# Reading an antibody interface with an ABM domain-containing protein

A proline sits in an exposed loop of the target, a bacterial ABM domain-containing protein, offering its rigid ring as a surface to lean on. Nearby lie strands with nonpolar side chains and helices bearing charged ones. The binder is an antibody Fv. All structures and effects reported here come from computed prediction, not measurement.

Target sequence: MYVVCVTVRVISEKVEPFLQATLENARQSRQEPGNVRFDVLQAEAEPSQFFLYEVYRVKEDFARHQQTPHYLHWRETVAPWMATPRQGVRHLSCFPDAAGWT

Starting antibody: VH: QVQLVQSGAEVKKPGASVKVSCKGSGYTFTGTIIHWVRQAPGQRLEWIGEINTLLRKPRYNQKFKGRVTLTVDISASTAYMELSSLRSEDTAVYYCARTYDYIEPKMIWGQGTLVTVSS VL: DVVMTQSPLSLPVTPGEPASISCRSSQSLEKYNGIDFLNWYLQKPGQSPQLLIYGVDVRASGVPDRFSGSGSGTDFTLKISRVEAEDVGVYYCMQYVQVPGTFGQGTKVEIK

The two are predicted to dock like this:
Amino acid sequence: MYVVCVTVRVISEKVEPFLQATLENARQSRQEPGNVRFDVLQAEAEPSQFFLYEVYRVKEDFARHQQTPHYLHWRETVAPWMATPRQGVRHLSCFPDAAGWT
Amino acid sequence: QVQLVQSGAEVKKPGASVKVSCKGSGYTFTGTIIHWVRQAPGQRLEWIGEINTLLRKPRYNQKFKGRVTLTVDISASTAYMELSSLRSEDTAVYYCARTYDYIEPKMIWGQGTLVTVSS
Amino acid sequence: DVVMTQSPLSLPVTPGEPASISCRSSQSLEKYNGIDFLNWYLQKPGQSPQLLIYGVDVRASGVPDRFSGSGSGTDFTLKISRVEAEDVGVYYCMQYVQVPGTFGQGTKVEIK
Repeated sequence: MYVVCVTVRVISEKVEPFLQATLENARQSRQEPGNVRFDVLQAEAEPSQFFLYEVYRVKEDFARHQQTPHYLHWRETVAPWMATPRQGVRHLSCFPDAAGWT
Repeated sequence: QVQLVQSGAEVKKPGASVKVSCKGSGYTFTGTIIHWVRQAPGQRLEWIGEINTLLRKPRYNQKFKGRVTLTVDISASTAYMELSSLRSEDTAVYYCARTYDYIEPKMIWGQGTLVTVSS
Repeated sequence: DVVMTQSPLSLPVTPGEPASISCRSSQSLEKYNGIDFLNWYLQKPGQSPQLLIYGVDVRASGVPDRFSGSGSGTDFTLKISRVEAEDVGVYYCMQYVQVPGTFGQGTKVEIK
């Protein structure tokens, strides 16, 4: 699996709009044939900090995700709310094996 | 349409300063990153620095630190690069380019601004 | 600074022939995430640079599948399986694993 871990820090007055926009992007991303997971996590002690746990079958599925209308809309919508530029770290899955992903 | 439009060509004498503008249109300017890159005649592309358009906090190539200043006017959707103490080797085409983040490096480039430094 | 070294610097080709461009970094580009950004740009005559490949081997949107990237660590390659007349220009590799971002010298591809 190809895993992208995105760290996000949002300006405090835009936390709720960010969450709503991101949930919409997550729902549509889950409909992509190549998406395996799209988890939206909010830090318990830092409400302005989010972690997006994105899982794709292959690297090219992440590239296709970045070309979808829902991703491009989300990117434009949330850009002015980013307290710092988003960071993403790409991973290859080591565990579980392919059968263990749902 | 999404584009970055740069100010026109400049001719300067050694020791002067130049300020190049880069206006973004067709997208939400705030929260993006504006990079500055130059290309001297017959030379490779050279990264000068970048500025986050929300934080207005620049990062510089140390080669230019002390001579380059990157700024943003959010209300005008315009980034500026000012290079001081110009030398003949600063003769180059100066480009601005935009990215959204450090995840997707797809840049939208301005048309370039020729700065000529001659005595 | 990370020094990027391209080879060859000039590459005359006949349309339909394959082409291969090498890029070597002075330091490993795998520092932060094991899959670091090594990008390839094409600057066509009289134009601004355009992104071809990012993340070593991912084609940017709208880039034909005749372009492919490969490599790891310090050694990277851009391949064009069948060069077309529109592929003329100067090709640059770039790293942005660490500040300052740095470019290779460029490889000028010409029809000959």

Numbering is sequential along each chain, not by an antibody scheme. At the start, CDR-H3 spans the site from target R75 to R90, the other heavy-chain loops meet target P80 to P85, and the light chain lies near target K59 and R90. Each step is compared with the baseline, the best design so far.

## Step 1: Heavy-chain position 52

Would replacing N with Y at heavy-chain position 52 be expected to raise or lower binding? Raise it, most likely, and by a lot.

In CDR-H2, the asparagine only grazes target P85. Tyrosine rests against target T84 and P85 and hydrogen-bonds to the backbone of M82, while neighbouring contacts shift. A ring that covers the loop and anchors its tip probably explains the gain. This variant becomes the baseline.

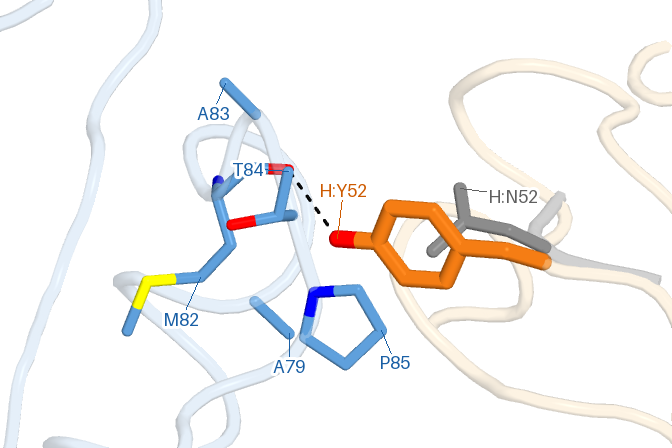
Heavy-chain N to Y at position 52, old side chain gray and new orange, with target A79, M82, A83, T84 and P85 in blue. Dashes in these pictures mark polar contacts in a single prediction; the description keeps to bonds found in a majority of the models.

## Step 2: Light-chain position 54

Is complex formation favoured or disfavoured by Y to F at light-chain position 54? Neither; it is predicted to be about the same.

This framework tyrosine skims target A63 and Q67. Phenylalanine settles against A63, and light-chain I35 gains contact with target R90. The hydroxyl seems to matter little here. The baseline keeps tyrosine.

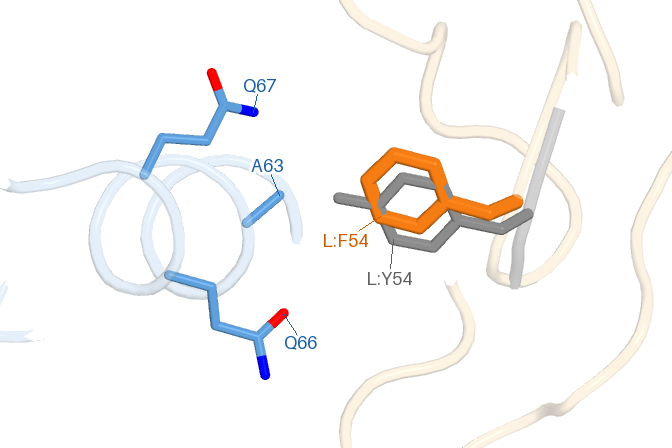
Light-chain Y to F at position 54, with target A63, Q66 and Q67.

## Step 3: Light-chain position 96

What does Y to F at light-chain position 96 do to binding strength? Predicted strength is essentially unaffected.

Neither ring makes lasting contact with the target from this CDR-L3 position, so removing the hydroxyl presumably costs the interface nothing. The baseline stands.

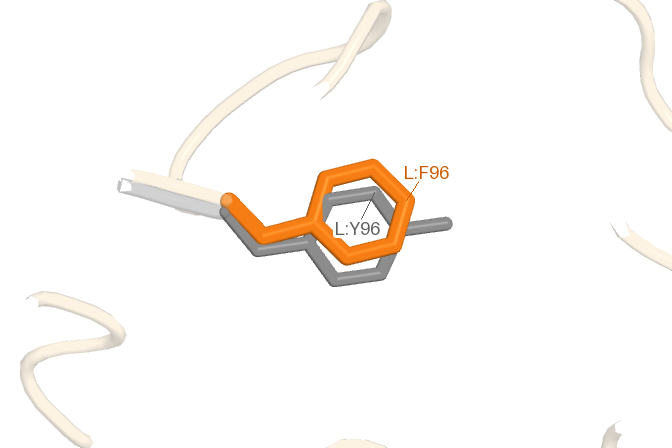
Light-chain Y to F at position 96, with no target residue close enough to draw.

## Step 4: Heavy-chain positions 54 and 104

Is a variant with heavy-chain L to F at position 54 and E to A at position 104 better than the baseline, worse, or the same? Far worse, by prediction.

In CDR-H2, leucine lies against target M82 and A83, whereas phenylalanine meets I11 instead. In CDR-H3, glutamate hydrogen-bonds to target Y71 and forms a salt bridge with R75; alanine does neither, merely brushing Q66 and R90. Losing the carboxylate is a plausible cause, but the two effects cannot be separated. Neither replacement is kept.

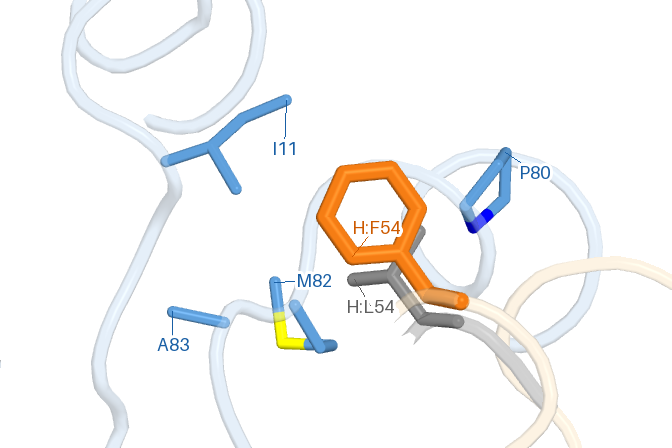
Heavy-chain L to F at position 54, with target I11, P80, M82 and A83.

## Step 5: Heavy-chain position 31 and light-chain position 33

Would heavy-chain G to E at position 31, together with light-chain N to V at position 33, be expected to raise or lower binding? Lower it sharply, most likely.

The CDR-H1 glycine lightly touches target A79 and P80, and the CDR-L1 asparagine skims target G88, V89 and R90. The variant cannot be placed reliably on the target, so there are no new contacts to interpret and neither replacement can be singled out. Both are dropped.

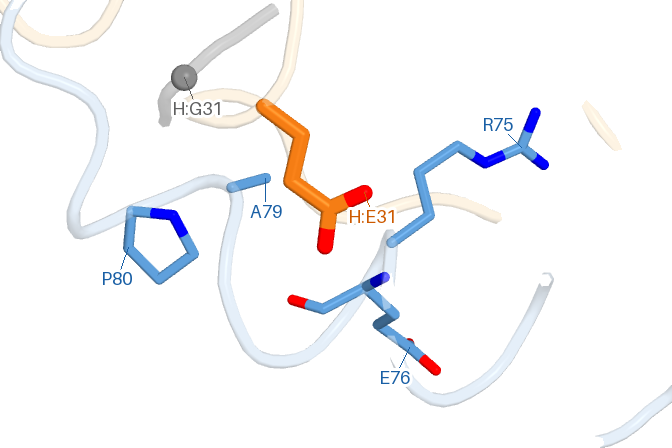
Heavy-chain G to E at position 31, with target R75, E76, A79 and P80.

## Step 6: Heavy-chain position 102

Does Y to F at heavy-chain position 102 favour or disfavour complex formation? It is predicted to disfavour it.

Both versions of this CDR-H3 residue lie against target P85 and Q87 and make a backbone-to-backbone hydrogen bond with R86. The hydroxyl appears useful, but the contacts do not show why. Tyrosine stays.

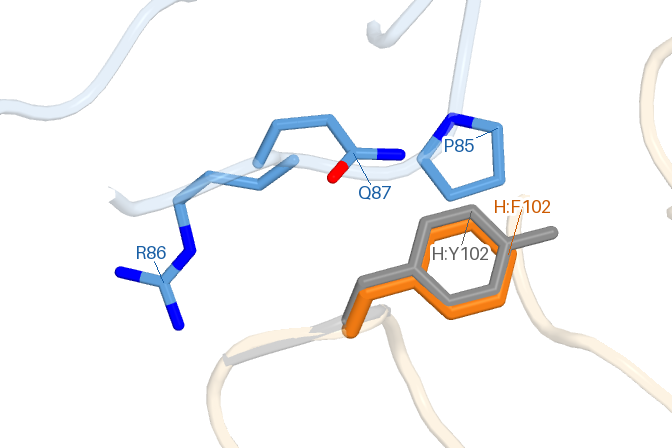
Heavy-chain Y to F at position 102, with target P85, R86 and Q87.

## Step 7: Heavy-chain position 100

How does Y to G at heavy-chain position 100 affect binding strength? Computed strength falls steeply.

This CDR-H3 tyrosine rests on target R75 and A79 and hydrogen-bonds to E76. With glycine, no trustworthy arrangement of the complex emerges. Removing the ring probably sacrifices that grip on the helix and may also loosen the antibody loop. The baseline is unchanged.

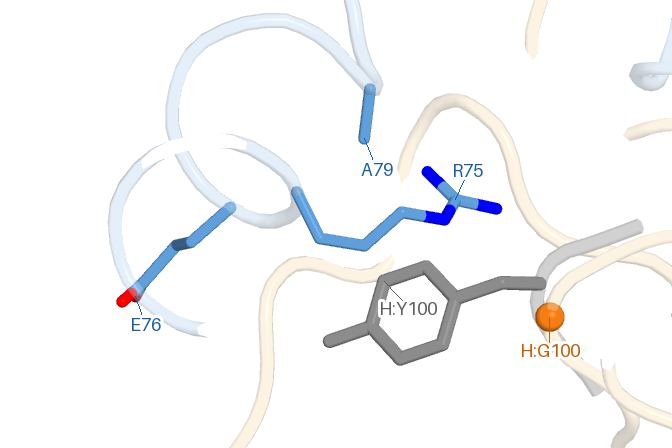
Heavy-chain Y to G at position 100, with target R75, E76 and A79.

## Step 8: Light-chain position 33

Is binding better, worse or the same with N to R at light-chain position 33? Worse, as modelled.

Asparagine sits at the edge of target G88, V89 and R90, while arginine keeps only a faint touch on V89. A long, positive side chain may be unwelcome near target R90, though such light contacts leave the cause uncertain. Asparagine is retained.

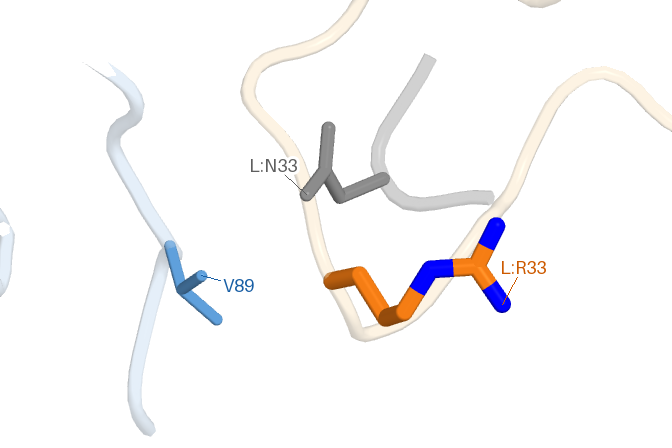
Light-chain N to R at position 33 beside target V89, with the old binder laid onto the new pose.

## Step 9: Heavy-chain position 31

Should G to L at heavy-chain position 31 be expected to raise or lower binding? Lower it greatly, most likely.

Glycine fits beside target A79 and P80, but with leucine the antibody's placement becomes uncertain. As in step 5, adding a side chain here accompanies a large loss, this time with no second replacement. The position may lack room or need glycine's backbone freedom. Glycine stays.

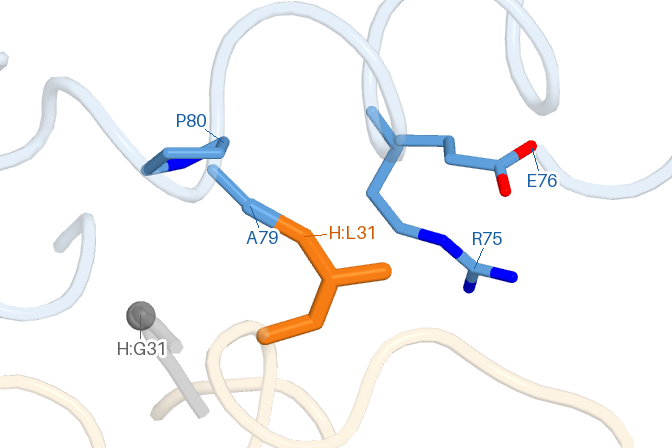
Heavy-chain G to L at position 31, with target R75, E76, A79 and P80.

## Step 10: Heavy-chain position 55

Is complex formation favoured or disfavoured by L to N at heavy-chain position 55? Favoured, according to the prediction.

Leucine grazes target A83, and asparagine grazes A83 and T84, which explains little. Nearby, however, heavy-chain Y52 gains packing against target M82, and heavy-chain L54 trades target M82 for P80. The small polar residue may let CDR-H2 settle more comfortably. The replacement joins the baseline.

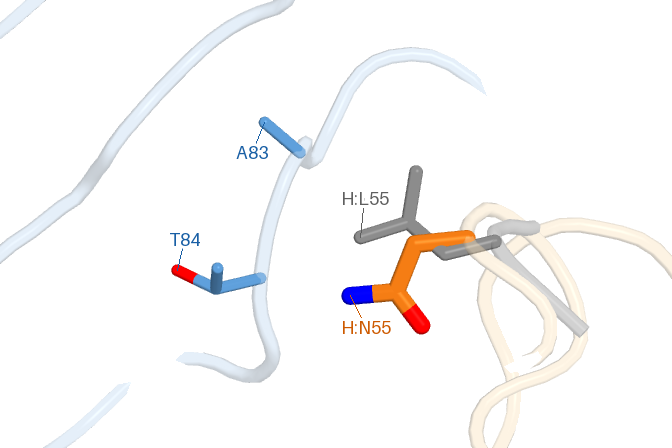
Heavy-chain L to N at position 55, with target A83 and T84.

## Step 11: Heavy-chain positions 28 and 103

What happens to binding strength with heavy-chain T to F at position 28 and I to H at position 103? It is predicted to drop a long way.

The CDR-H1 threonine leans on target P80, while phenylalanine scarcely reaches E76. The CDR-H3 isoleucine nestles among target V6, F62, R86, Q87 and G88. Histidine keeps only R86 and G88, adding a hydrogen bond to the G88 backbone. A polar ring probably suits this greasy patch poorly, although either replacement could drive the loss. Both are discarded.

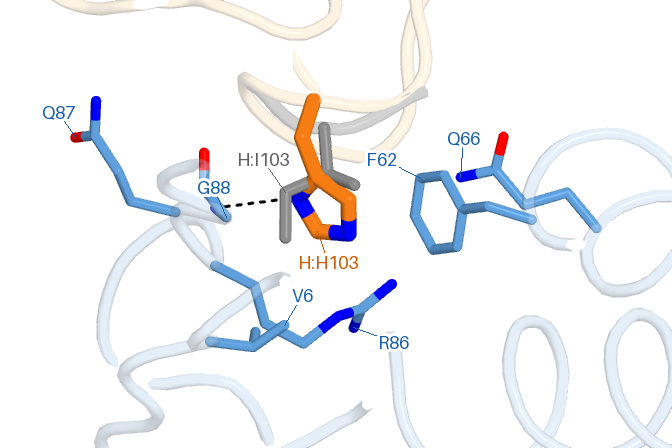
Heavy-chain I to H at position 103, with target V6, F62, Q66, R86, Q87 and G88.

## Step 12: Heavy-chain positions 104 and 106

With heavy-chain E to D at position 104 and K to E at position 106, is binding better, worse or the same? Better, by prediction.

Aspartate preserves glutamate's hydrogen bond to target Y71 and salt bridge with R75. At position 106, also in CDR-H3, lysine has no stable target contact, but glutamate forms another salt bridge with R75. Light-chain I35 also gains contact with target F62. More negative charge around the arginine plausibly helps, though neither replacement is tested alone. Both enter the baseline.

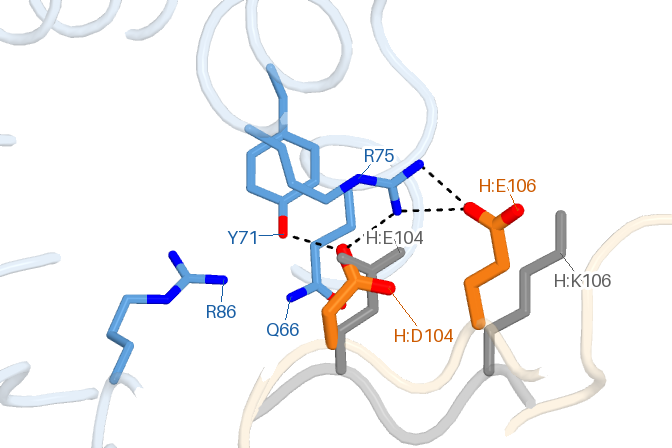
Heavy-chain E to D at position 104 and K to E at position 106, with target Q66, Y71, R75 and R86.

## Step 13: Light-chain position 34

Would G to L at light-chain position 34 be expected to raise or lower binding? Neither; it would likely leave binding much as it is.

This CDR-L1 glycine brushes target G88 and R90, whereas leucine lies against Q87. There seems to be room for a side chain, but little reward for laying a nonpolar one on glutamine. The baseline keeps glycine.

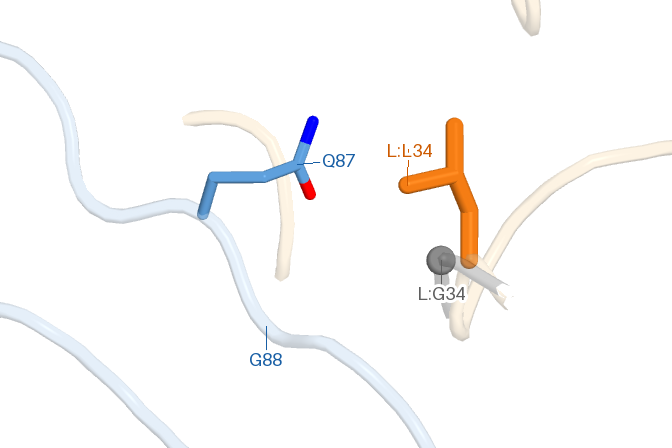
Light-chain G to L at position 34, with target Q87 and G88.

## Step 14: Heavy-chain position 33

Is the complex favoured or disfavoured by I to Y at heavy-chain position 33? Strongly disfavoured, as computed.

Both residues reach target P85 from CDR-H1. With tyrosine, however, heavy-chain D101 and Y102 lose their packing on that proline, and heavy-chain Y52 loses its packing on target M82. New contacts from heavy-chain L54 to target M82 and from the heavy-chain I103 backbone to target Q66 apparently cannot compensate. The larger ring may crowd out its neighbours. Isoleucine stays.

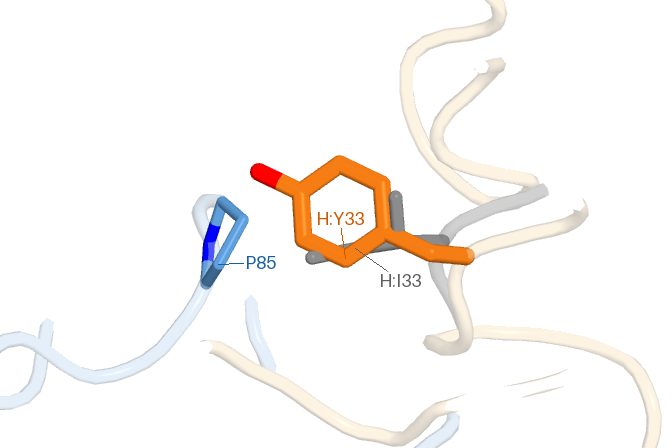
Heavy-chain I to Y at position 33, with target P85.

## Step 15: Heavy-chain position 52 and light-chain position 35

What is the impact on binding strength of heavy-chain Y to H at position 52 plus light-chain I to F at position 35? Predicted strength is about the same.

Histidine retains tyrosine's contacts with target T84 and P85 but loses those with M82, and heavy-chain L54 leaves target P80. In CDR-L1, phenylalanine keeps isoleucine's contacts with target V4 and F62 and adds Y2, G88 and R90. A loss and a gain may cancel, or both replacements may be neutral. Neither is carried forward.

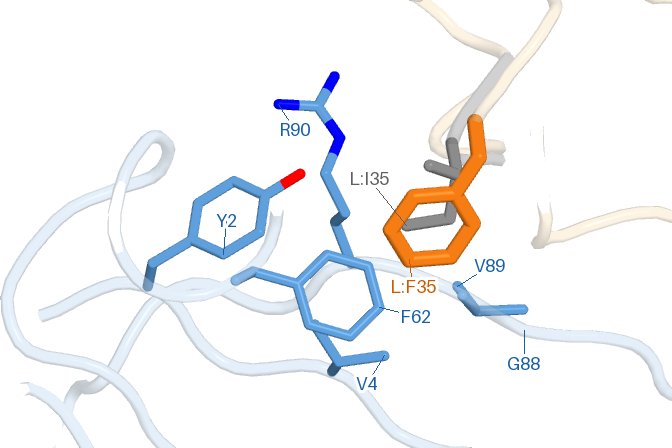
Light-chain I to F at position 35, with target Y2, V4, F62, G88, V89 and R90.

## The resulting design

The best design is the baseline from step 12, predicted to bind far better than the start and with a confidently modelled interface. Its replacements are all in the heavy chain: N to Y at position 52, L to N at 55, E to D at 104 and K to E at 106.

Final sequence: VH: QVQLVQSGAEVKKPGASVKVSCKGSGYTFTGTIIHWVRQAPGQRLEWIGEIYTLNRKPRYNQKFKGRVTLTVDISASTAYMELSSLRSEDTAVYYCARTYDYIDPEMIWGQGTLVTVSS VL: DVVMTQSPLSLPVTPGEPASISCRSSQSLEKYNGIDFLNWYLQKPGQSPQLLIYGVDVRASGVPDRFSGSGSGTDFTLKISRVEAEDVGVYYCMQYVQVPGTFGQGTKVEIK

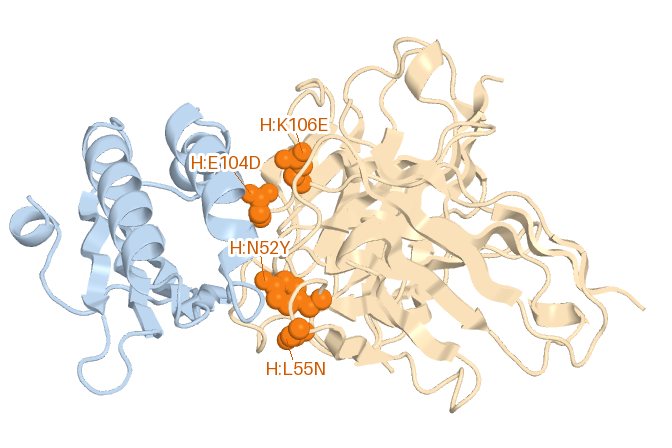
The whole final complex, target pale blue and binder pale orange, with side chains that differ from the start as orange spheres.

## What this target wants

The predictions favour a close fit around the target loop holding P85, with tyrosines at heavy-chain positions 52 and 102, isoleucine at 33, and asparagine over leucine at 55. Heavy-chain D101 pairs with target R86, though it is never varied.

Around target R75, they favour heavy-chain Y100 and acidic side chains at heavy-chain positions 104 and 106. The nonpolar patch of target V4, V6 and F62 appears to suit hydrophobic residues at heavy-chain position 103 and light-chain position 35. The evidence for these acidic and hydrophobic positions comes from paired replacements.

The predictions argue against bulk at heavy-chain positions 31 and 33, stripping the side chain from heavy-chain Y100 or the hydroxyl from Y102, and arginine at light-chain position 33. Added contact alone is not enough: a larger side chain seems to help only where it fits without displacing its neighbours.